# A nanobody interface on the RskA C-terminal domain

The target, an anti-sigma K factor RskA C-terminal domain-containing protein from Sphingomonas sp., is modelled with this sequence: MLVAALGTEKPVPAVFEPATGRLRLAGSPAVAAGRVAQLWVIGGDATPHALGLLGDGDNALVLTGVDAARLVAGATLAVSDEPPGGSPQSTPTGPVVATGALRAV

The starting binder is a nanobody (VHH): EVQLVESGGGLVQAGGSLRLSCVASGITFDEDLVAWYRQPPGNERDWVATIFQDRKRYADSVKGRFTVSRDNAKNTLYLQMNSLEPEDTATYYCWDMFRAIWGQGTLVTVSS

The predicted pose of the binder on its target:
């Protein structure tokens, strides 16, 4: 099991189960009206990789393959504020609103 | 209020060296993911190097010649460019991922 707290003032807990690829967030970091929250992982390659879009309330994602392999202890999860549909490119285009490092438990 | 300002570009002969600086104002770089990109004349902006925390990555075309570094006390990102080639000619841009901001660029011209 890997856990992170996304943000500092009102952190969003995230839990990743490597055996199943399940990533669960208890909530979603706030973004501006008409925008969408997008989740990224930054690992040892120092490159942001998109994991998916977050909705209001709790979120569940199932990660497979290379995406799941990037979620290791010490990797950083980041959430950016993006246009509807997410970033139009391979990197965030809006500001990062929350981050948290993954830790083993 | 938040700005990135690049400097240190100029004309240099092939084989030469330059050090680019990117100074942030209105923020601290600290733990931000920051990167150098370059745009050759008439071409798209290409990734050059990234620094995030203690981790650094380089495009294959610059490995061994370029070094990215950061001085958090001076709020400055550096790009040391050695063994410059004419194909390194470009406008070099600083980018802060967390703030979603670009600098205005500094021109590097490498002559043969």
């Amino acid at each position: 099991m890997l856990v992170a707290a996304l943000g500092t003032e009102k952190p969003v807990p995230a839990v990743f189960e490597p055996a199943t690829g399940r990533l669960r967030l208890a909530g979603s970091p706030a973004v501006a009206a008409g925008r969408v929250a997008q989740l990224w992982v930054i690992g040892g390659d120092a490159t942001p990789h998109a994991l998916g879009l977050l909705g209001d309330g709790d979120n569940a994602l199932v990660l497979t393959g290379v995406d799941a392999a990037r979620l290791v202890a010490g990797a950083t999860l980041a959430v950016s504020d993006e246009p509807p549909g997410g970033s139009p490119q391979s990197t965030p285009t809006g500001p990062v609103v929350a981050t948290g490092a993954l830790r083993a438990v | 209020e938040v700005q990135l300002v690049e400097s240190g570009g100029g004309l240099v002969q092939a084989g030469g060296s330059l050090r680019l600086s990117c100074v942030a104002s209105g923020i601290t770089f600290d733990e931000d993911l920051v990167a150098w990109y370059r745009q050759p004349p008439g071409n798209e902006r290409d990734w050059v190097a990234t620094i995030f925390q203690d981790r650094k990555r380089y495009a294959d075309s610059v490995k061994g010649r370029f070094t990215v570094s950061r001085d958090n006390a001076k709020n400055t990102l550096y790009l040391q460019m050695n063994s410059l080639e004419p194909e390194d000619t470009a406008t070099y841009y600083c980018w802060d991922m967390f703030r979603a901001i670009w600098g205005q660029g500094t021109l590097v011209t490498v002559s043969s």

The site comprises two target loops, Gly43 to Pro48 and Thr91 to Val96, with the strand residues Ile42, Gly74, Thr76 and Thr99. The binder's CDR2 faces the first loop and its CDR3 mainly the second. Residues are numbered sequentially along each chain, without an antibody scheme.

All structures and changes in binding described here come from computation, not measurement. Each step makes one or more swaps in the template, the best binder so far, and is judged against it.

## Contacts with the two target loops

In step 1, Arg57Leu + Trp95Tyr behaves as a severely compromised binder in prediction. In the template, Arg57 lies against the target's Asp45 and hydrogen-bonds to its Thr47, while Trp95 rests on the target's Thr91. Leucine offers neither charge nor a side-chain hydrogen bond, and tyrosine has a smaller ring. The variant has no reliable pose, and either swap could be responsible.

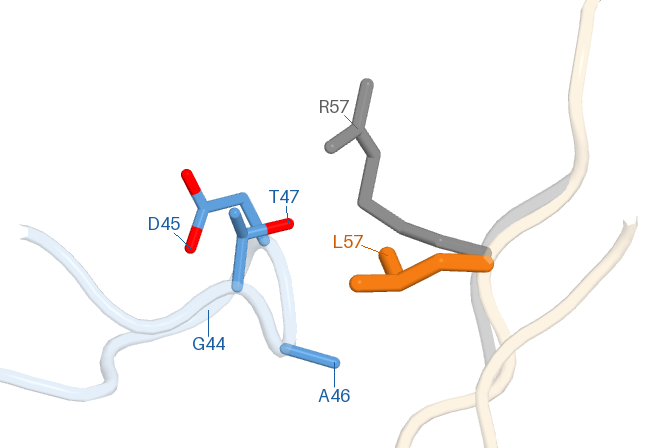
Arg57Leu, overlaid on the template's pose near target Asp45 and Thr47, with the old side chain gray, the new one orange and target residues blue. These views use one predicted model apiece and draw its polar contacts as dashes; a bond that most other predictions lack is treated as absent in the text.

Step 2, Met97Leu + Ala100Val, is predicted to bind far more loosely than the template. Met97 ordinarily touches the target's Pro48 and Pro92, and Ala100 its Gly94 and Pro95. Both swaps introduce branching without adding polarity, so shape may be the difficulty, but the uncertain placement does not show where.

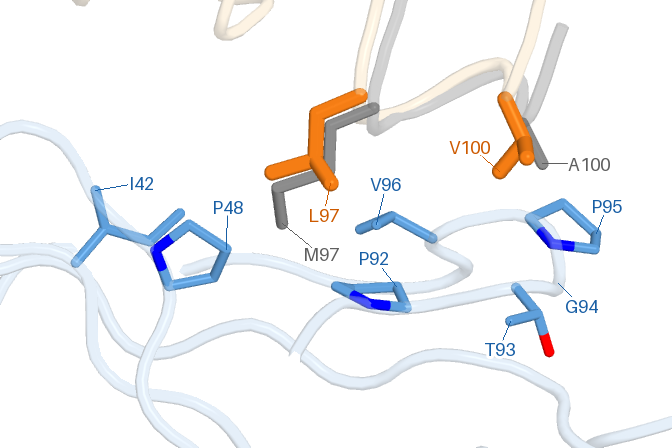
Met97Leu + Ala100Val with target Pro48, Pro92, Gly94 and Pro95.

With Arg55Gly + Lys56Thr + Arg99His in step 3, the binder's hold is expected to loosen sharply. Arg55 covers the target's Gly43 and Gly44 and hydrogen-bonds to the Gly43 backbone, whereas Lys56 has no stable contact and Arg99 only grazes the target's Pro95. Losing the Arg55 side chain is a plausible cause, though the variant also sheds positive charge elsewhere and finds no convincing pose.

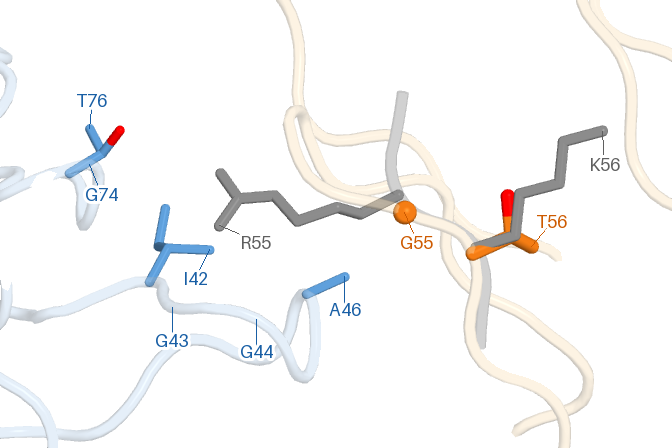
Arg55Gly + Lys56Thr, overlaid on the template's pose near target Gly43, Gly44 and Ala46.

Predicted affinity falls steeply following Phe52Asn + Met97Leu in step 4. The Phe52 ring spans the target's Ile42, Ala46 and Thr76, a largely nonpolar patch that a small amide would cover poorly. Leu97 again replaces the flexible methionine between the target's prolines. The complex is unresolved, and the two effects cannot be separated.

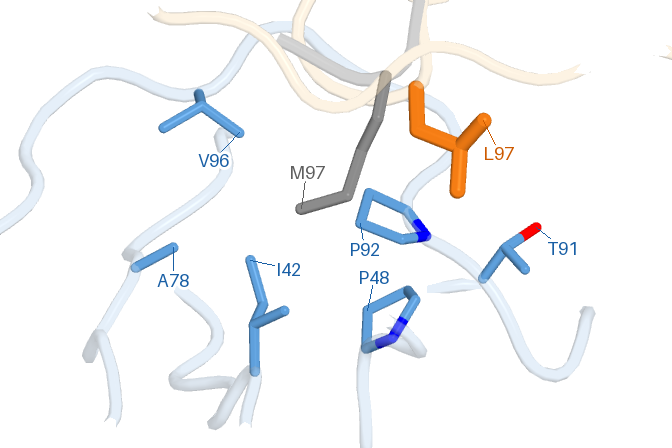
Met97Leu, overlaid on the template's pose near target Pro48 and Pro92.

## Around the target's Ile42 and Gly43

Step 5, Arg55Asn alone, yields a much weaker predicted binder, with no dependable pose. Asparagine can donate a hydrogen bond, but its reach is far shorter than arginine's. In this template, the long side chain's contact with the target's Gly43 and Gly44 appears to help secure CDR2.

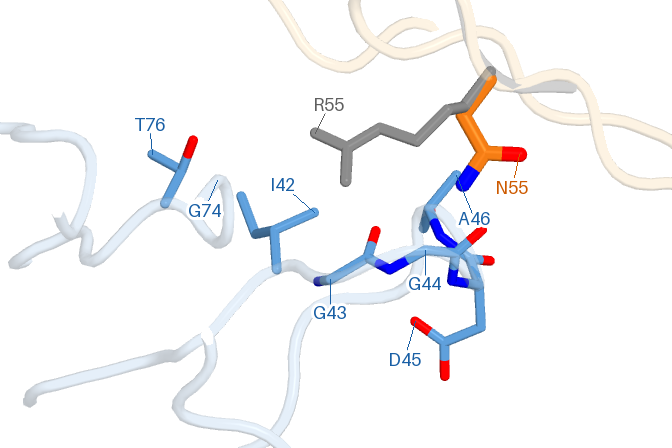
Arg55Asn, overlaid on the template's pose near target Gly43 and Gly44.

Arg57Gly + Phe98Lys + Ala100Gln, in step 6, is likely far looser than the template by computation. Glycine removes the side chain that meets the target's Asp45 and Thr47. Phe98 sits against the target's Val96 and Thr99 and shares a backbone hydrogen bond with Val96. Lysine could keep that bond but brings charge to a nonpolar contact, while Gln100 adds polar bulk beside the target's Pro95. No clear pose emerges to distinguish these costs.

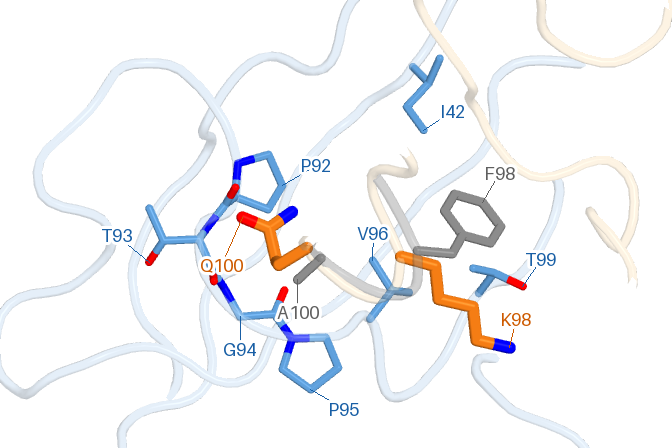
Ala100Gln + Phe98Lys, overlaid on the template's pose near target Pro95, Val96 and Thr99.

When Leu33Thr + Phe98Leu is introduced in step 7, the modelled grip slackens greatly. Leu33, in CDR1, meets the target's Ile42 and Pro48, and threonine is shorter and more polar. Leu98 stays hydrophobic but lacks the broad ring lying against the target's Val96. Reduced nonpolar coverage may explain why the variant cannot be placed with confidence.

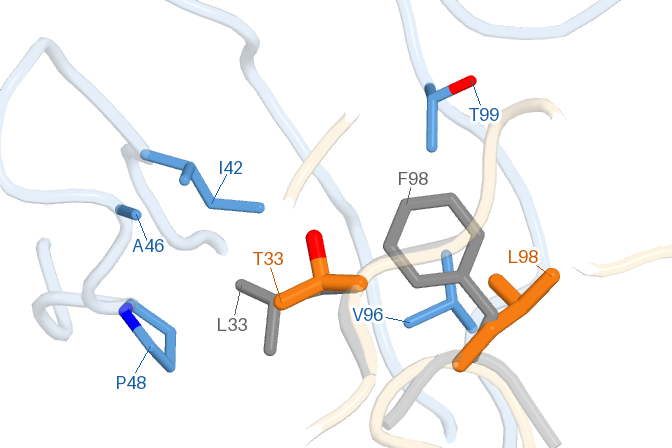
Phe98Leu + Leu33Thr, overlaid on the template's pose near target Ile42, Pro48 and Val96.

In step 8, computed affinity rises greatly following Thr50Pro + Phe52Tyr + Arg55Asn, and this variant becomes the template. Pro50 keeps the contact with the target's Ala46 and may stiffen the base of CDR2. Tyr52 preserves the ring's packing and adds a hydrogen bond to the target's Thr76. Asn55 still touches the target's Gly44 but loses Gly43. In CDR3, Met97 now reaches the target's Val96, and Phe98 its Ile42.

Since Arg55Asn alone is predicted to be harmful, the swaps at 50 and 52 apparently offset it or change what position 55 needs. The new hydrogen bond is an attractive explanation, but Tyr52 is not tested alone.

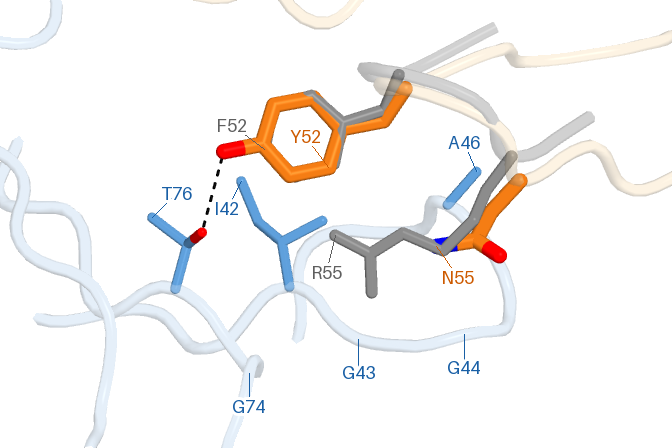
Phe52Tyr + Arg55Asn with target Ile42, Gly43, Gly44, Ala46 and Thr76.

## Beside the target's Gly44 and Thr91 to Pro95

Step 9, Ala100Gly, behaves in the model as a badly impaired binder and has no settled pose. The swap removes just the methyl group resting on the target's Gly94 and Pro95. That small nonpolar contact probably matters, although glycine may also make CDR3 too flexible.

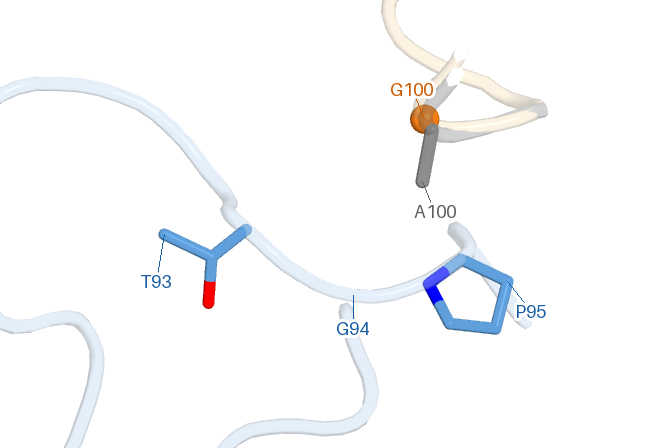
Ala100Gly with target Thr93, Gly94 and Pro95.

Ile51Thr + Asn55Leu, in step 10, is predicted to be much looser than the template. Thr51 brushes the target's Ala46 as isoleucine does, and Leu55 keeps the contact with its Gly44, while the binder's Ala100 slips off the target's Pro95. These modest changes do not readily explain so large a decline.

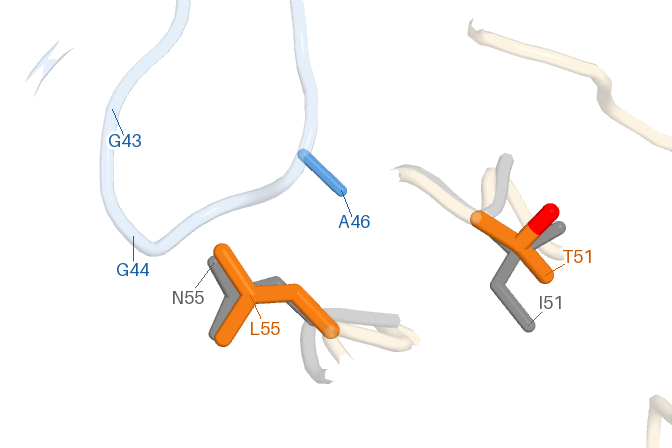
Asn55Leu + Ile51Thr with target Gly43, Gly44 and Ala46.

With Asp54Arg + Trp95Tyr in step 11, the hold is expected to tighten, and both swaps enter the template. Position 54 has no lasting target contact before or after. Tyr95 gives up tryptophan's packing on the target's Thr91 and only skims its Pro92, and Met97 loses the target's Ile42 and Val96. The contacts do not account for the gain, though the charge reversal might favor a loop bearing the target's Asp45. Tyrosine's acceptance here points toward Arg57Leu as the problem in step 1, albeit on a different template.

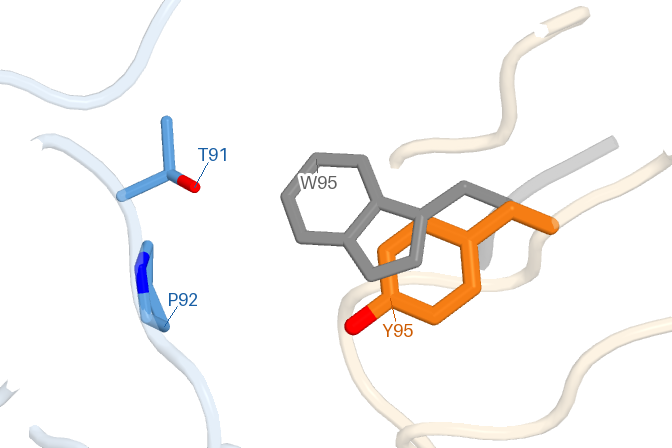
Trp95Tyr with target Thr91 and Pro92.

## CDR2 along the target's Gly43 to Thr47

Predicted affinity drops sharply after Tyr52Ser + Asn55Ser + Arg57Asn in step 12, and the pose becomes uncertain. Serine retains a hydroxyl at 52 but probably cannot cover the target's Ile42 or reach its Thr76. Ser55 offers less surface to the target's Gly44, and Asn57 lacks arginine's length and charge beside its Asp45. Polarity alone seems insufficient along this loop.

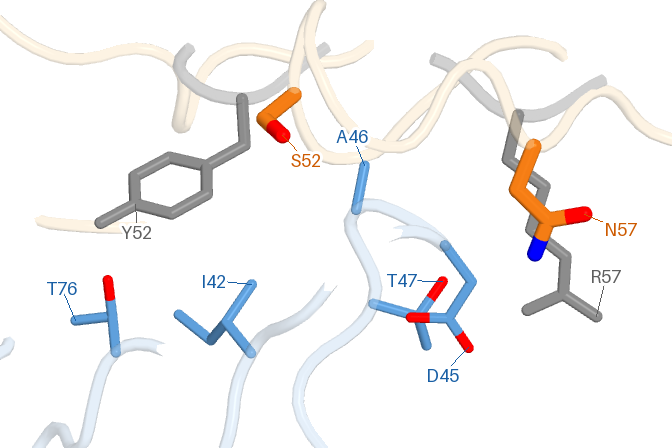
Arg57Asn + Tyr52Ser, overlaid on the template's pose near target Ile42, Asp45, Thr47 and Thr76.

In step 13, Asn55Leu + Arg57Ser + Ala100Asn is modelled as a far poorer binder. The swaps place a hydrocarbon by the target's Gly44, withdraw arginine from its Asp45 and Thr47, and bring an amide to its Pro95. With no trustworthy pose, the cause stays open, although every replacement of Arg57 so far accompanies a large predicted loss.

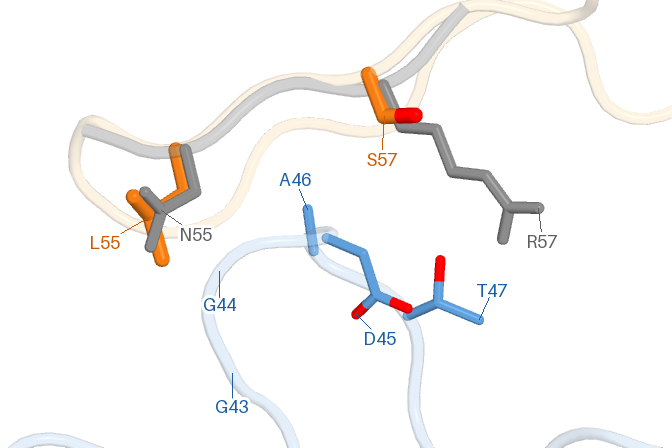
Arg57Ser + Asn55Leu, overlaid on the template's pose near target Gly44, Asp45 and Thr47.

Step 14, Asn55Gly + Tyr95Trp, is computed to bind much more loosely than the template and lacks a credible pose. Glycine removes the side chain touching the target's Gly44, while tryptophan returns near its Thr91 and Pro92. Earlier templates accommodate Trp95, so suspicion falls more on Gly55, but the reversion may contribute.

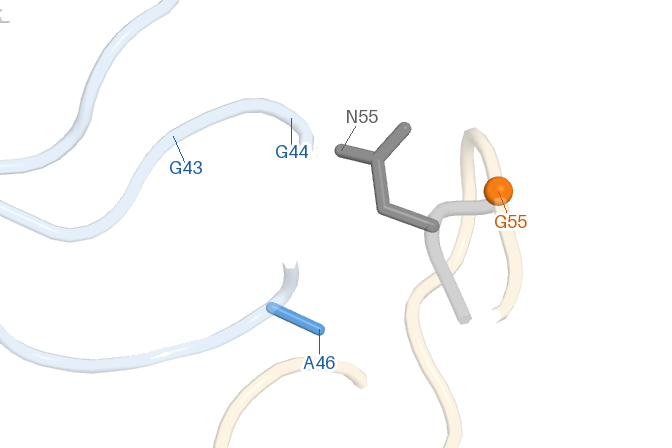
Asn55Gly, overlaid on the template's pose near target Gly43, Gly44 and Ala46.

## CDR3 along the target's Gly94 to Thr99, with CDR2

Given Lys56Ser + Arg99Phe in step 15, the predicted hold weakens drastically and no firm placement remains. In the template, Lys56 just brushes the target's Gly44 and Ala46, and Arg99 its Pro95. Such light contacts hardly explain the result. As in step 3, both positions lose positive charge, so electrostatics or loop conformation may be involved.

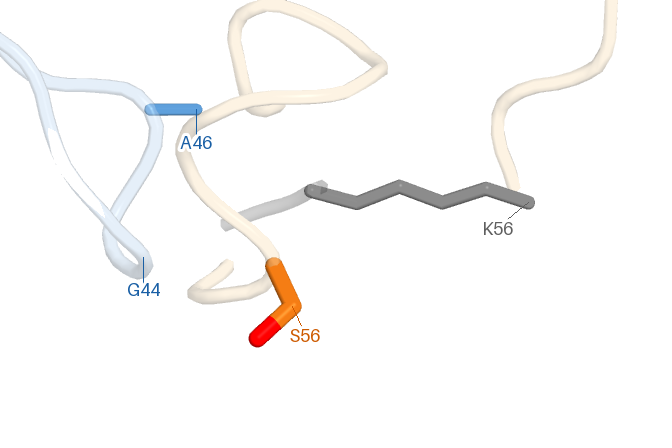
Lys56Ser, overlaid on the template's pose near target Gly44 and Ala46.

In step 16, computed affinity decreases heavily with Pro50Arg + Tyr52Lys + Phe98Tyr. Long, charged side chains replace the proline against the target's Ala46 and the ring bonded to its Thr76. Tyr98 adds a hydroxyl near the target's Ile42, Val96 and Thr99. The pose is indeterminate, and this conservative swap cannot be judged apart from its drastic companions.

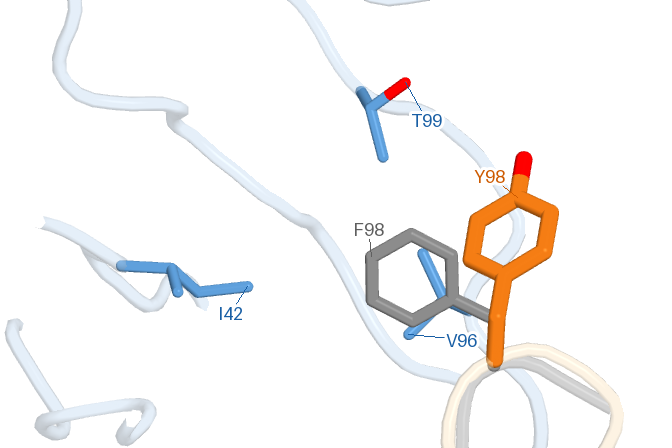
Phe98Tyr, overlaid on the template's pose near target Ile42, Val96 and Thr99.

Step 17, Ala100Val, behaves as an improved binder in prediction and is retained. Valine touches the same target residues as alanine, Gly94 and Pro95, and probably covers them more fully, consistent with the cost of glycine in step 9. This implicates Met97Leu in step 2, although the template has since changed.

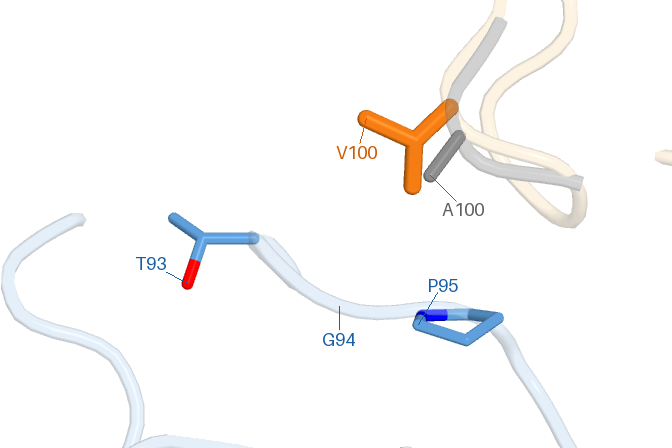
Ala100Val with target Thr93, Gly94 and Pro95.

## The assembled interface

The best design carries Thr50Pro + Phe52Tyr + Asp54Arg + Arg55Asn + Trp95Tyr + Ala100Val: EVQLVESGGGLVQAGGSLRLSCVASGITFDEDLVAWYRQPPGNERDWVAPIYQRNKRYADSVKGRFTVSRDNAKNTLYLQMNSLEPEDTATYYCYDMFRVIWGQGTLVTVSS

It is predicted to bind far better than the starting nanobody, with a confidently modelled interface. In this complex, Asn55 hydrogen-bonds to the backbone of the target's Gly43, and Met97 also touches the target's Thr91.

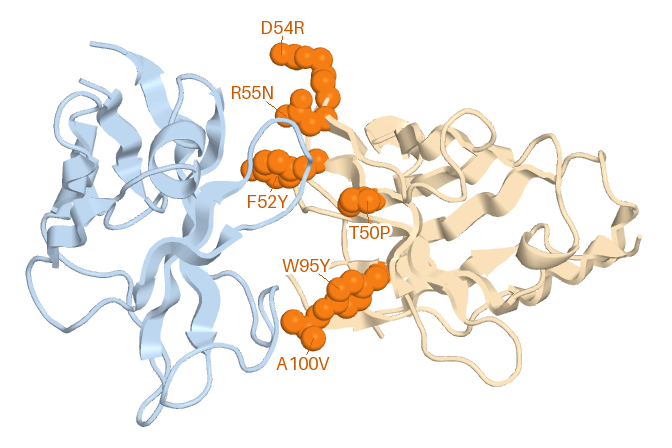
The whole final complex, with the target pale blue, the binder pale orange and side chains that differ from the start as orange spheres.

The predictions favor a nonpolar core edged with hydrogen bonds. On the binder, Leu33 covers the target's Ile42 and Pro48, and a flexible Met97 lies between its Pro48 and Pro92. Phe98 supplies a ring against the target's Ile42, Val96 and Thr99, along with a backbone bond to Val96. Position 100 suits a compact hydrophobic side chain against the target's Gly94 and Pro95, with valine preferred to alanine.

In CDR2, the favored arrangement has Pro50 against the target's Ala46, an aromatic Tyr52 bonded to its Thr76, and a long, positive Arg57 at its Asp45 and Thr47. Position 55 appears to want a hydrogen-bond donor near the target's Gly43, with asparagine succeeding only alongside Pro50 and Tyr52. Arg54 and Tyr95 are favored as a pair, for reasons the contacts leave unclear.

The clearest swaps to avoid are glycine at 100 and Arg55Asn without its partners. On the weaker evidence of combined swaps, the predictions also disfavor losing the rings at 52 and 98, replacing Leu33, Arg57 or Met97, placing glycine or leucine at 55, adding polar bulk at 100, and removing the positive charges at 56 and 99 together.